# A nanobody against a bacterial DUF4430 domain

A surface that mixes aromatic rings, exposed backbone and acidic side chains poses a chemical problem: a binder must cover the greasy parts without leaving buried polar groups unpaired. Here that surface belongs to a bacterial DUF4430 domain-containing protein, and the binder is a nanobody. All structures and binding outcomes below are computed, not measured.

Target sequence: MKVAITPGFSELFIVVNPTGKITREGLLTINMPWLYAPWPDARETGVIETEVEGDTPRALLAALAEAYKHAGVDFEPISPKTNDMDEDYDVWINDKNYVAIPDGINTRLKDGDRVKVKILWRWDG

Starting nanobody: QVQLQESGGGLVQPGGSLRLSCAASGSISSLFGMGWYRQVPGKERELVATIFPGGIRTFADSARGRFTISRGNAKNTVYLQMNNLKPEDTAVYYCWSGKYPDEDDGTWGQGTQVTVSS

In silico complex, binder last:
């Protein structure tokens, strides 16, 4: 599947097989040097465009993890210990939390589906 | 404002280990990452390791497999565990932090000397 990824504050917004051009809208500044490491040209547009194998959020996240690993970034949203979402991550599919979806992150994605990956911030005391 | 307090540098023999600590205080609610850079006199400051929300970590090639970076439980503290140290690891090590949404961001620690020599 083709994906267009745009960053937000502690979030990734992903559109599956987009039918139109995806652009980074707004003035959000992402100072996360890891974000574009596998796709350095995407810094100019603010939009990561890539193709991944599979048709589920699980397959999407696994493919991203491999791309990041190849670029020297340890990104593991799926815990190898539990084979489920790491406690620091959450996922919405078309604005519905994955825990409320019968197949969760194994649900089959359709063209134009929106996947939001939220990275929970835990540096405050 | 964010303040960084470093500790743990020193002199160690080749093959030895050191653990660097960096504690962040002040306006820490907007931190998006912390980590370590190092500088050898006459060279540019280089990345060693960084850690971000979600446990996302980056490493220089020279550090991968020998160094680990971790978050402390309750102290807004980041540790750099350096194992199998080599003479080329000799440098001043700087803690770094960044905050969102500031593009010209970053707070640097004072630096701590790590010397690997017999």
């Amino acid at each position: 599947m083709k994906v267009a990824i745009t960053p937000g504050f502690s979030e990734l917004f992903i559109v599956v097989n987009p039918t139109g051009k995806i652009t980074r809208e707004g003035l959000l500044t992402i100072n996360m040097p890891w974000l574009y490491a596998p796709w350095p040209d995407a810094r100019e547009t603010g939009v990561i465009e890539t193709e991944v194998e599979g048709d589920t959020p699980r397959a999407l996240l696994a493919a991203l993890a491999e791309a990041y690993k190849h670029a020297g970034v340890d990104f593991e949203p799926i815990s190898p210990k539990t084979n489920d979402m790491d406690e620091d991550y959450d996922v919405w599919i078309n604005d519905k939390n994955y825990v409320a979806i019968p197949d969760g992150i194994n649900t089959r994605l359709k063209d134009g589906d929106r996947v939001k990956v939220k990275i929970l911030w835990r540096w405050d005391g | 404002q964010v303040q960084l307090q470093e500790s743990g540098g020193g002199l160690v023999q080749p093959g030895g280990s050191l653990r660097l600590s960096c504690a962040a205080s002040g306006s820490i609610s907007s931190l998006f990452g912390m980590g370590w850079y190092r500088q050898v006199p006459g060279k540019e400051r280089e990345l060693v390791a960084t850690i971000f929300p979600g446990g996302i970590r980056t490493f220089a090639d020279s550090a991968r497999g020998r160094f680990t970076i971790s978050r402390g439980n309750a102290k807004n503290t980041v540790y750099l565990q350096m194992n199998n140290l080599k003479p080329e690891d000799t440098a001043v090590y700087y803690c770094w932090s960044g905050k969102y949404p500031d593009e010209d961001d970053g707070t640097w620690g004072q630096g701590t000397q790590v010397t690997v020599s017999s």

Numbering runs sequentially along each chain, without an antibody scheme. Each step makes substitutions in the reference, the best design so far. Residues belong to the nanobody unless marked as the target's.

## CDR1 and CDR2

What follows from F52V with F59H? In CDR2, F52 rests on the target's P33 and W34, while F59 grazes target G72 and D74. Predicted affinity falls, and the start remains the reference. The variant has no reliable placement. Valine may be too small to replace the ring, though H59 could also contribute.

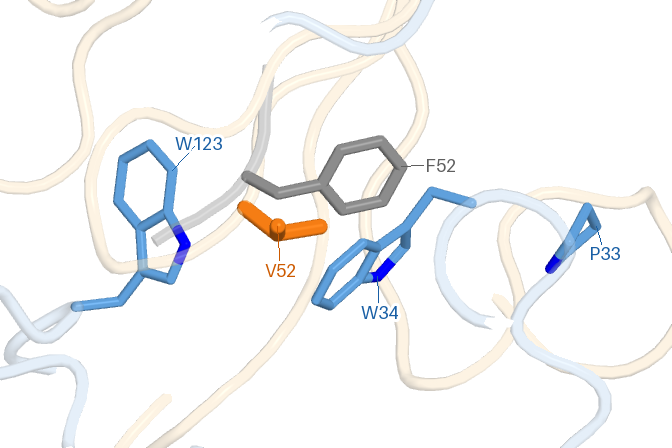
F52V near target P33, W34 and W123, with old side chains gray, new ones orange and target residues blue. Throughout, dashed lines are the polar contacts of just the one model drawn; the text goes by what most predictions agree on, which may be fewer bonds.

How does F52D fare alongside L31I? F52 covers the target's P33 and W34, and L31 in CDR1 brushes target W123. This variant is expected to be a weaker binder and is dropped. Its position is also uncertain. A carboxylate would plausibly suit that nonpolar patch poorly, but its effect is not isolated.

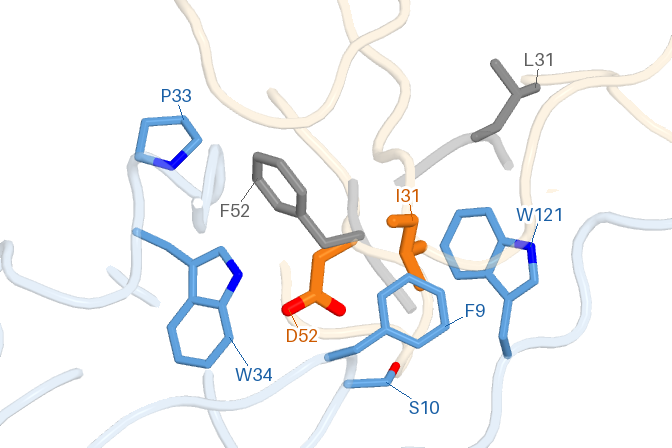
F52D and L31I, overlaid on the earlier pose, near target F9, P33, W34 and W121.

What about F32Y with G55R? F32 in CDR1 lies against the target's N31, and G55 in CDR2 skims target D74. Predicted affinity rises, and both substitutions enter the reference. Y32 meets target M32 and W121, while R55 forms salt bridges with target D86 and D88. Charge pairing is an attractive explanation, although either change could be responsible.

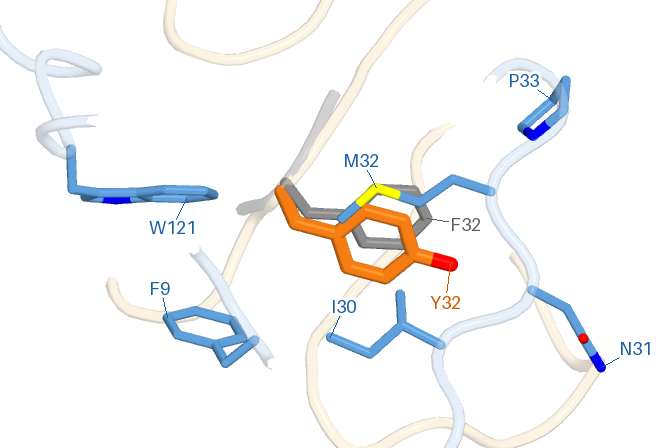
F32Y beside target F9, N31, M32 and W121.

What does T58Y do alone? This CDR2 threonine touches the target's W34 and V73. The variant is expected to be a stronger binder and becomes the reference. Tyrosine keeps those partners and adds target P33, A37 and G72, while framework L47 also reaches target P33. The broad ring probably covers surface that threonine leaves open.

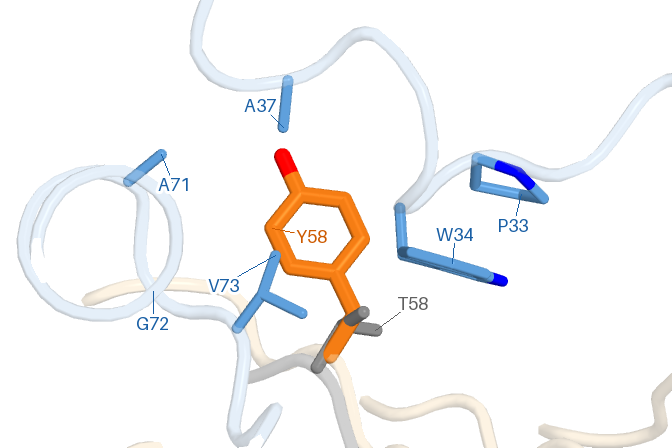
T58Y among target P33, W34, A37, G72 and V73.

## CDR2 and CDR3

What happens when I51Y accompanies G98A? I51 in CDR2 leans on the target's W123, and G98 in CDR3 has no lasting contact. Predicted affinity is higher, so both are kept. Y51 stays on the tryptophan, A98 grazes target N31, and F52 gains target N31 and M32. Aromatic contact or a stiffer CDR3 could explain the gain.

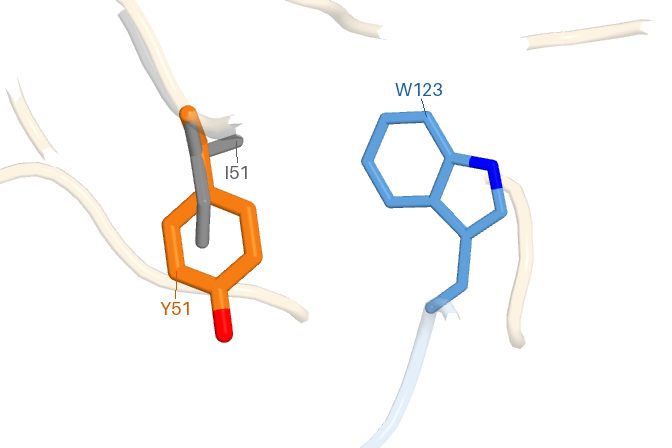
I51Y beside target W123.

Where does Y58T with D105Y lead? Y58 spans the target's P33, W34, A37 and V73, while D105 in CDR3 brushes target N31. Predicted affinity falls, and neither is adopted. T58 holds only target V73, Y105 skims target I30 and N31, and F52 loses target N31. Removing the ring at 58 is the likelier cause.

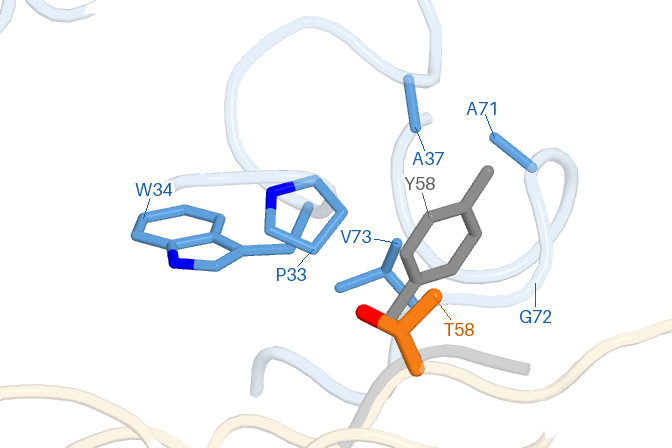
Y58T among target P33, W34, A37 and V73.

How do F59T and Y100F behave together? F59 makes a backbone hydrogen bond with the target's G72, and Y100 in CDR3 contacts target F9 and L28. The pair gives a higher predicted affinity and joins the reference. T59 preserves the bond, F100 keeps only target F9, and framework R71 loses contact with target W123. These contacts do not explain the gain.

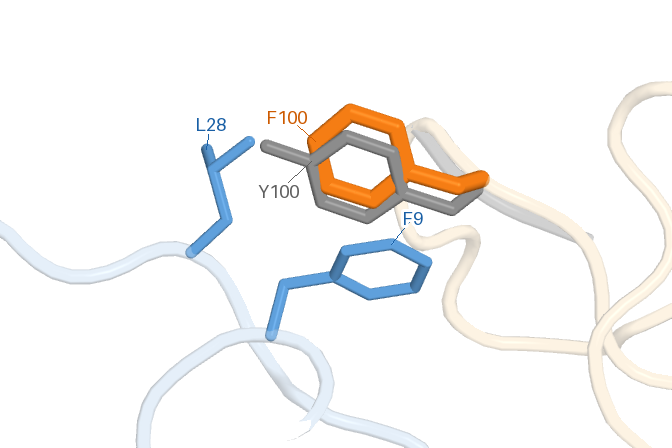
Y100F near target F9 and L28.

What comes of F52L with D102Y? F52 now covers the target's N31 through W34, and D102 in CDR3 lightly touches target N31. Predicted affinity falls sharply, so the reference stands. L52 retains only target W34, Y102 brushes target L28 and T29, and W96 in CDR3 loses target N31 and P33. As with valine and aspartate, losing the ring at 52 may be costly, though a second substitution is present each time.

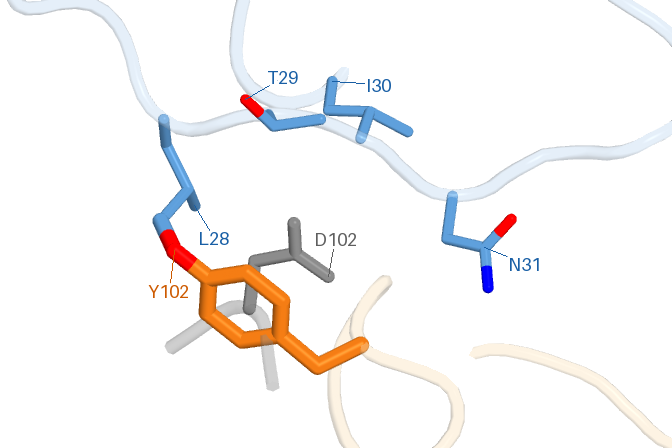
D102Y near target L28, T29, I30 and N31.

What is the effect of F100M? F100 sits against the target's F9. Predicted affinity is essentially unchanged, and phenylalanine stays. Methionine reaches the same partner, suggesting that this contact needs nonpolar bulk more than an aromatic ring.

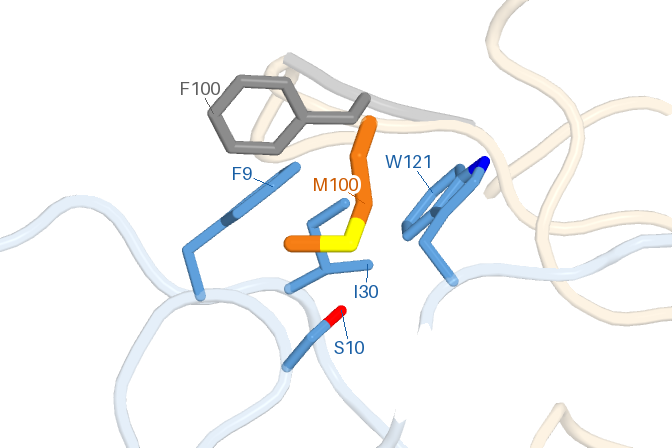
F100M near target F9, I30 and W121.

## CDR1 and its neighbors

How does CDR1 respond to I28T with Y32F? I28 has no persistent partner, while Y32 touches the target's F9, M32 and W121. Predicted affinity holds about level, and the reference is retained. T28 grazes target D124 and G125, and F32 contacts target F9 and I30. The tyrosine hydroxyl seems dispensable, unless the two changes offset each other.

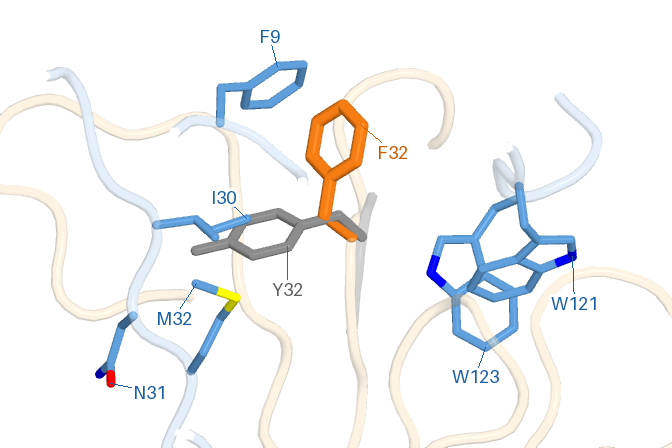
Y32F among target F9, I30, M32 and W121.

What do M34I and D102N bring? M34 in CDR1 rests on the target's W123, and D102 skims target N31. The result is expected to be a weaker binder and is set aside. I34 still meets the tryptophan and N102 reaches target L27, but R57 in CDR2 fits less closely against target D74. Branched isoleucine might shift nearby loops, though the contacts leave the cause unclear.

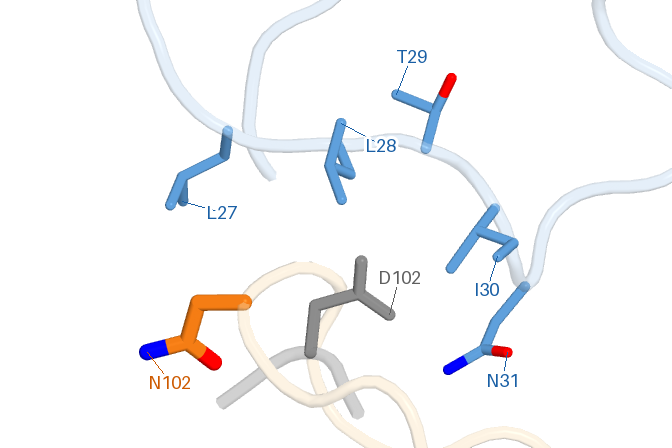
D102N near target L27, L28 and N31.

## CDR2 and the target's loops

What does Y58R change? Y58 lies across the target's P33, W34, A37 and V73. Predicted affinity is lower, so tyrosine remains. Arginine keeps only target W34 and V73. Y32 gains a hydrogen bond to target W34, but framework R64 loses its bond to the backbone of target A71. A long, charged chain apparently covers this patch less well than a ring.

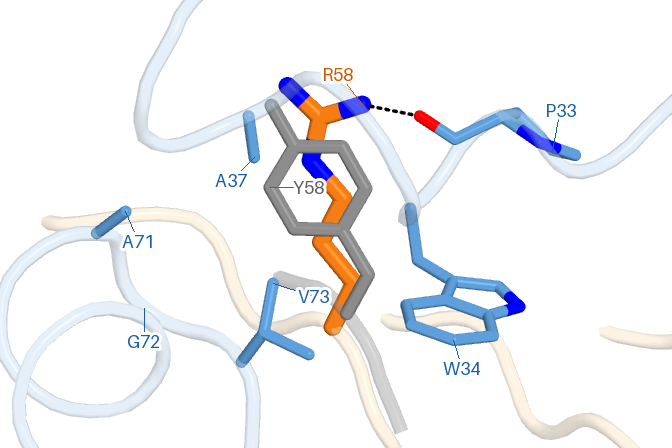
Y58R among target P33, W34, A37 and V73.

What results from T50I? T50 in CDR2 touches the target's P33. This variant is expected to be a much weaker binder and is discarded. I50 still meets the proline and P101 gains target F9 and M32, but Y32, Y58 and W96 lose target F9, A37 and P33 respectively. The larger side chain may crowd the interface, or the hydroxyl may help support the loop.

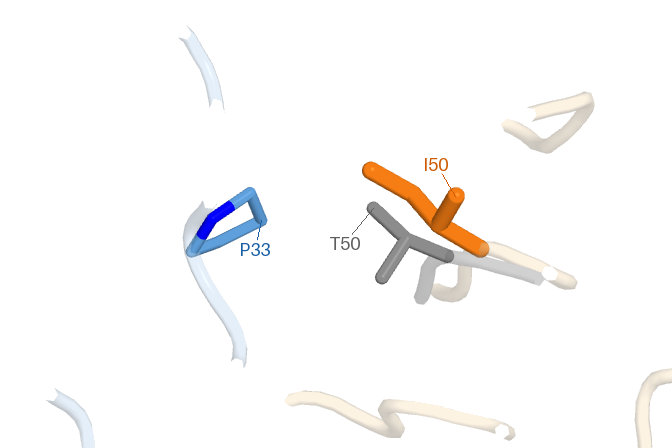
T50I beside target P33.

And Y58S? The tyrosine again starts out spanning the target's P33, W34, A37 and V73. Predicted affinity falls, leaving the reference intact. Serine reaches only target V73, and R57 loosens against target D74. Since serine also has a hydroxyl, tyrosine's advantage probably lies in its ring and reach.

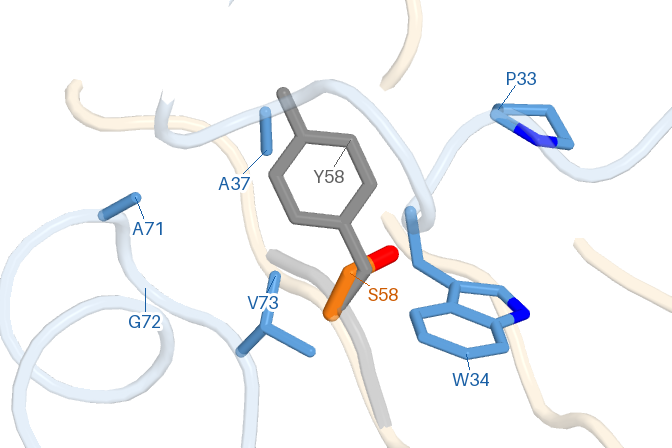
Y58S among target P33, W34, A37 and V73.

How does G54N combine with R57F? The G54 backbone hydrogen-bonds to the target's Y89, while R57 holds target D74 through a backbone hydrogen bond and a salt bridge. Predicted affinity is far lower, and both are rejected. No dependable bound arrangement emerges. Phenylalanine cannot pair with the acid, and asparagine may not fit where glycine does.

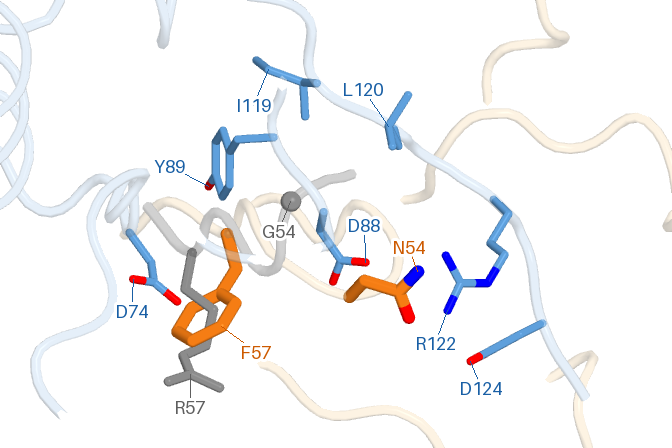
G54N and R57F near target D74, D88 and Y89.

What about Y51M with R57G? Y51 lies on the target's W123, and R57 pairs with target D74. Predicted affinity drops steeply, and the reference stays. M51 only grazes the tryptophan, and G57 keeps the backbone bond without the salt bridge. Both replacements of R57 remove its charge, which suggests that it matters, although neither tests it alone.

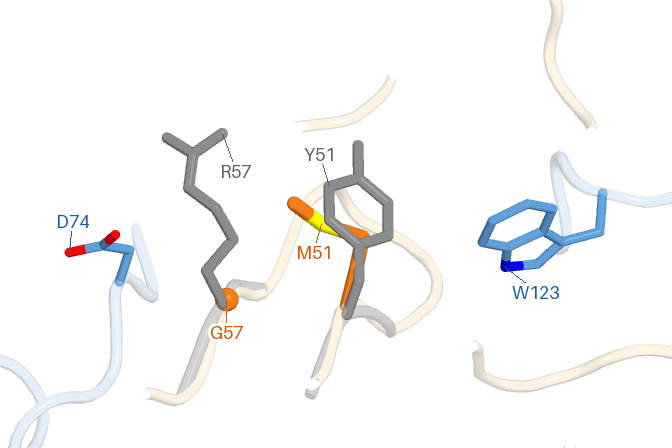
Y51M and R57G near target W123 and D74.

What happens if Y58T is paired with F100Y? Y58 covers the target's P33, W34, A37 and V73, and F100 touches target F9. This double reversion has a lower predicted affinity and is not kept. Y100 still meets target F9, but T58 holds only target V73, and R64 loses target A71 and G72. The pattern fits the other replacements of Y58, though Y100 may contribute.

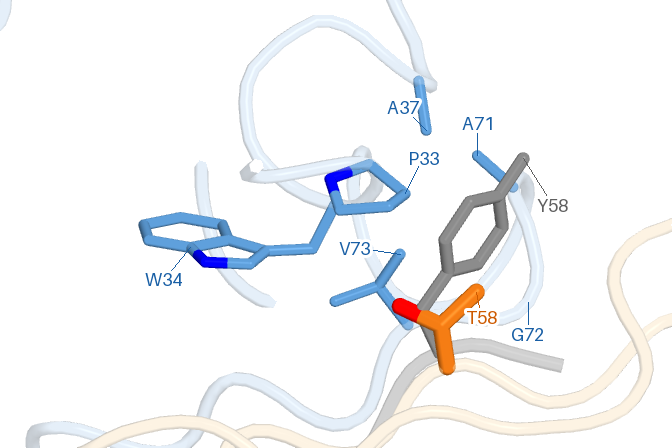
Y58T beside target P33, W34, G72 and V73.

How do I56L and F100R fare? I56 in CDR2 nestles against the target's W34 and F75, while F100 rests on target F9. The variant is expected to be a much weaker binder and is abandoned. It cannot be placed with confidence. Leucine's different branching or a charge beside target F9 could be responsible.

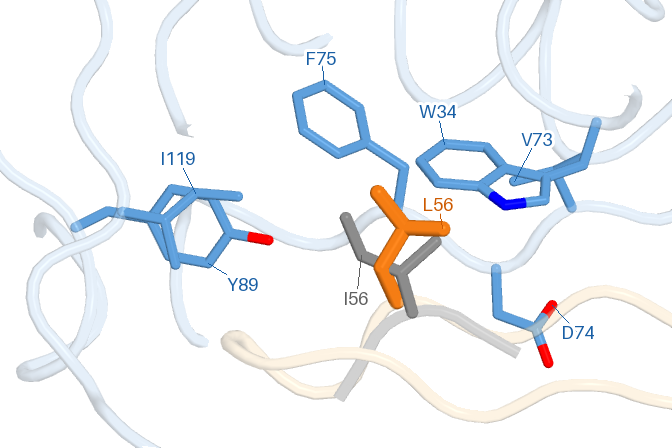
I56L among target W34, V73, F75 and Y89.

## What this target wants

The best design carries F32Y, I51Y, G55R, T58Y, F59T, G98A and Y100F. Its interface is confidently modelled, and its predicted affinity is far higher than the start's.

Final nanobody: QVQLQESGGGLVQPGGSLRLSCAASGSISSLYGMGWYRQVPGKERELVATYFPGRIRYTADSARGRFTISRGNAKNTVYLQMNNLKPEDTAVYYCWSAKFPDEDDGTWGQGTQVTVSS

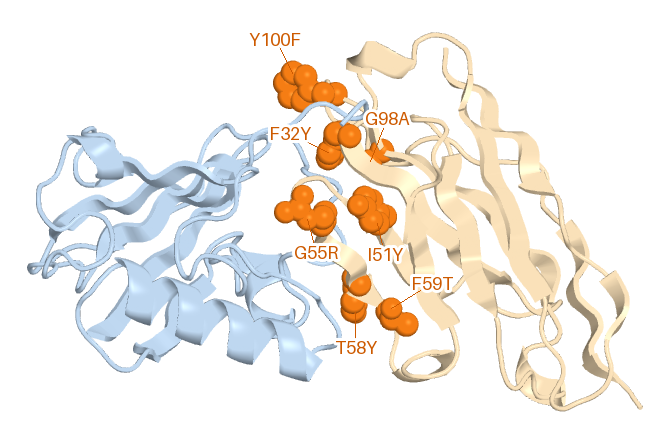
The final complex, with the target pale blue, the nanobody pale orange and side chains that differ from the start as orange spheres.

The predictions favor an interface carried by CDR2. The clearest preferences, each tested alone, are tyrosine at 58, across the target's P33, W34, A37 and V73, and threonine over isoleucine at 50, beside target P33.

Evidence from paired substitutions supports F52 over the target's N31 through W34, Y51 and M34 on target W123, I56 against target W34 and F75, and G54 near target Y89. It also favors arginines at 55 and 57, facing the target's acidic D86, D88 and D74. Position 59 bonds through its backbone with either side chain seen in a modelled interface. Near target F9, position 32 appears to accept tyrosine or phenylalanine, and position 100 phenylalanine or methionine.

The predictions argue against losing the rings at 52 and 58, adding bulk at 50 or removing the charge at 57. More tentatively, they discourage enlarging 54 or placing a charge at 100.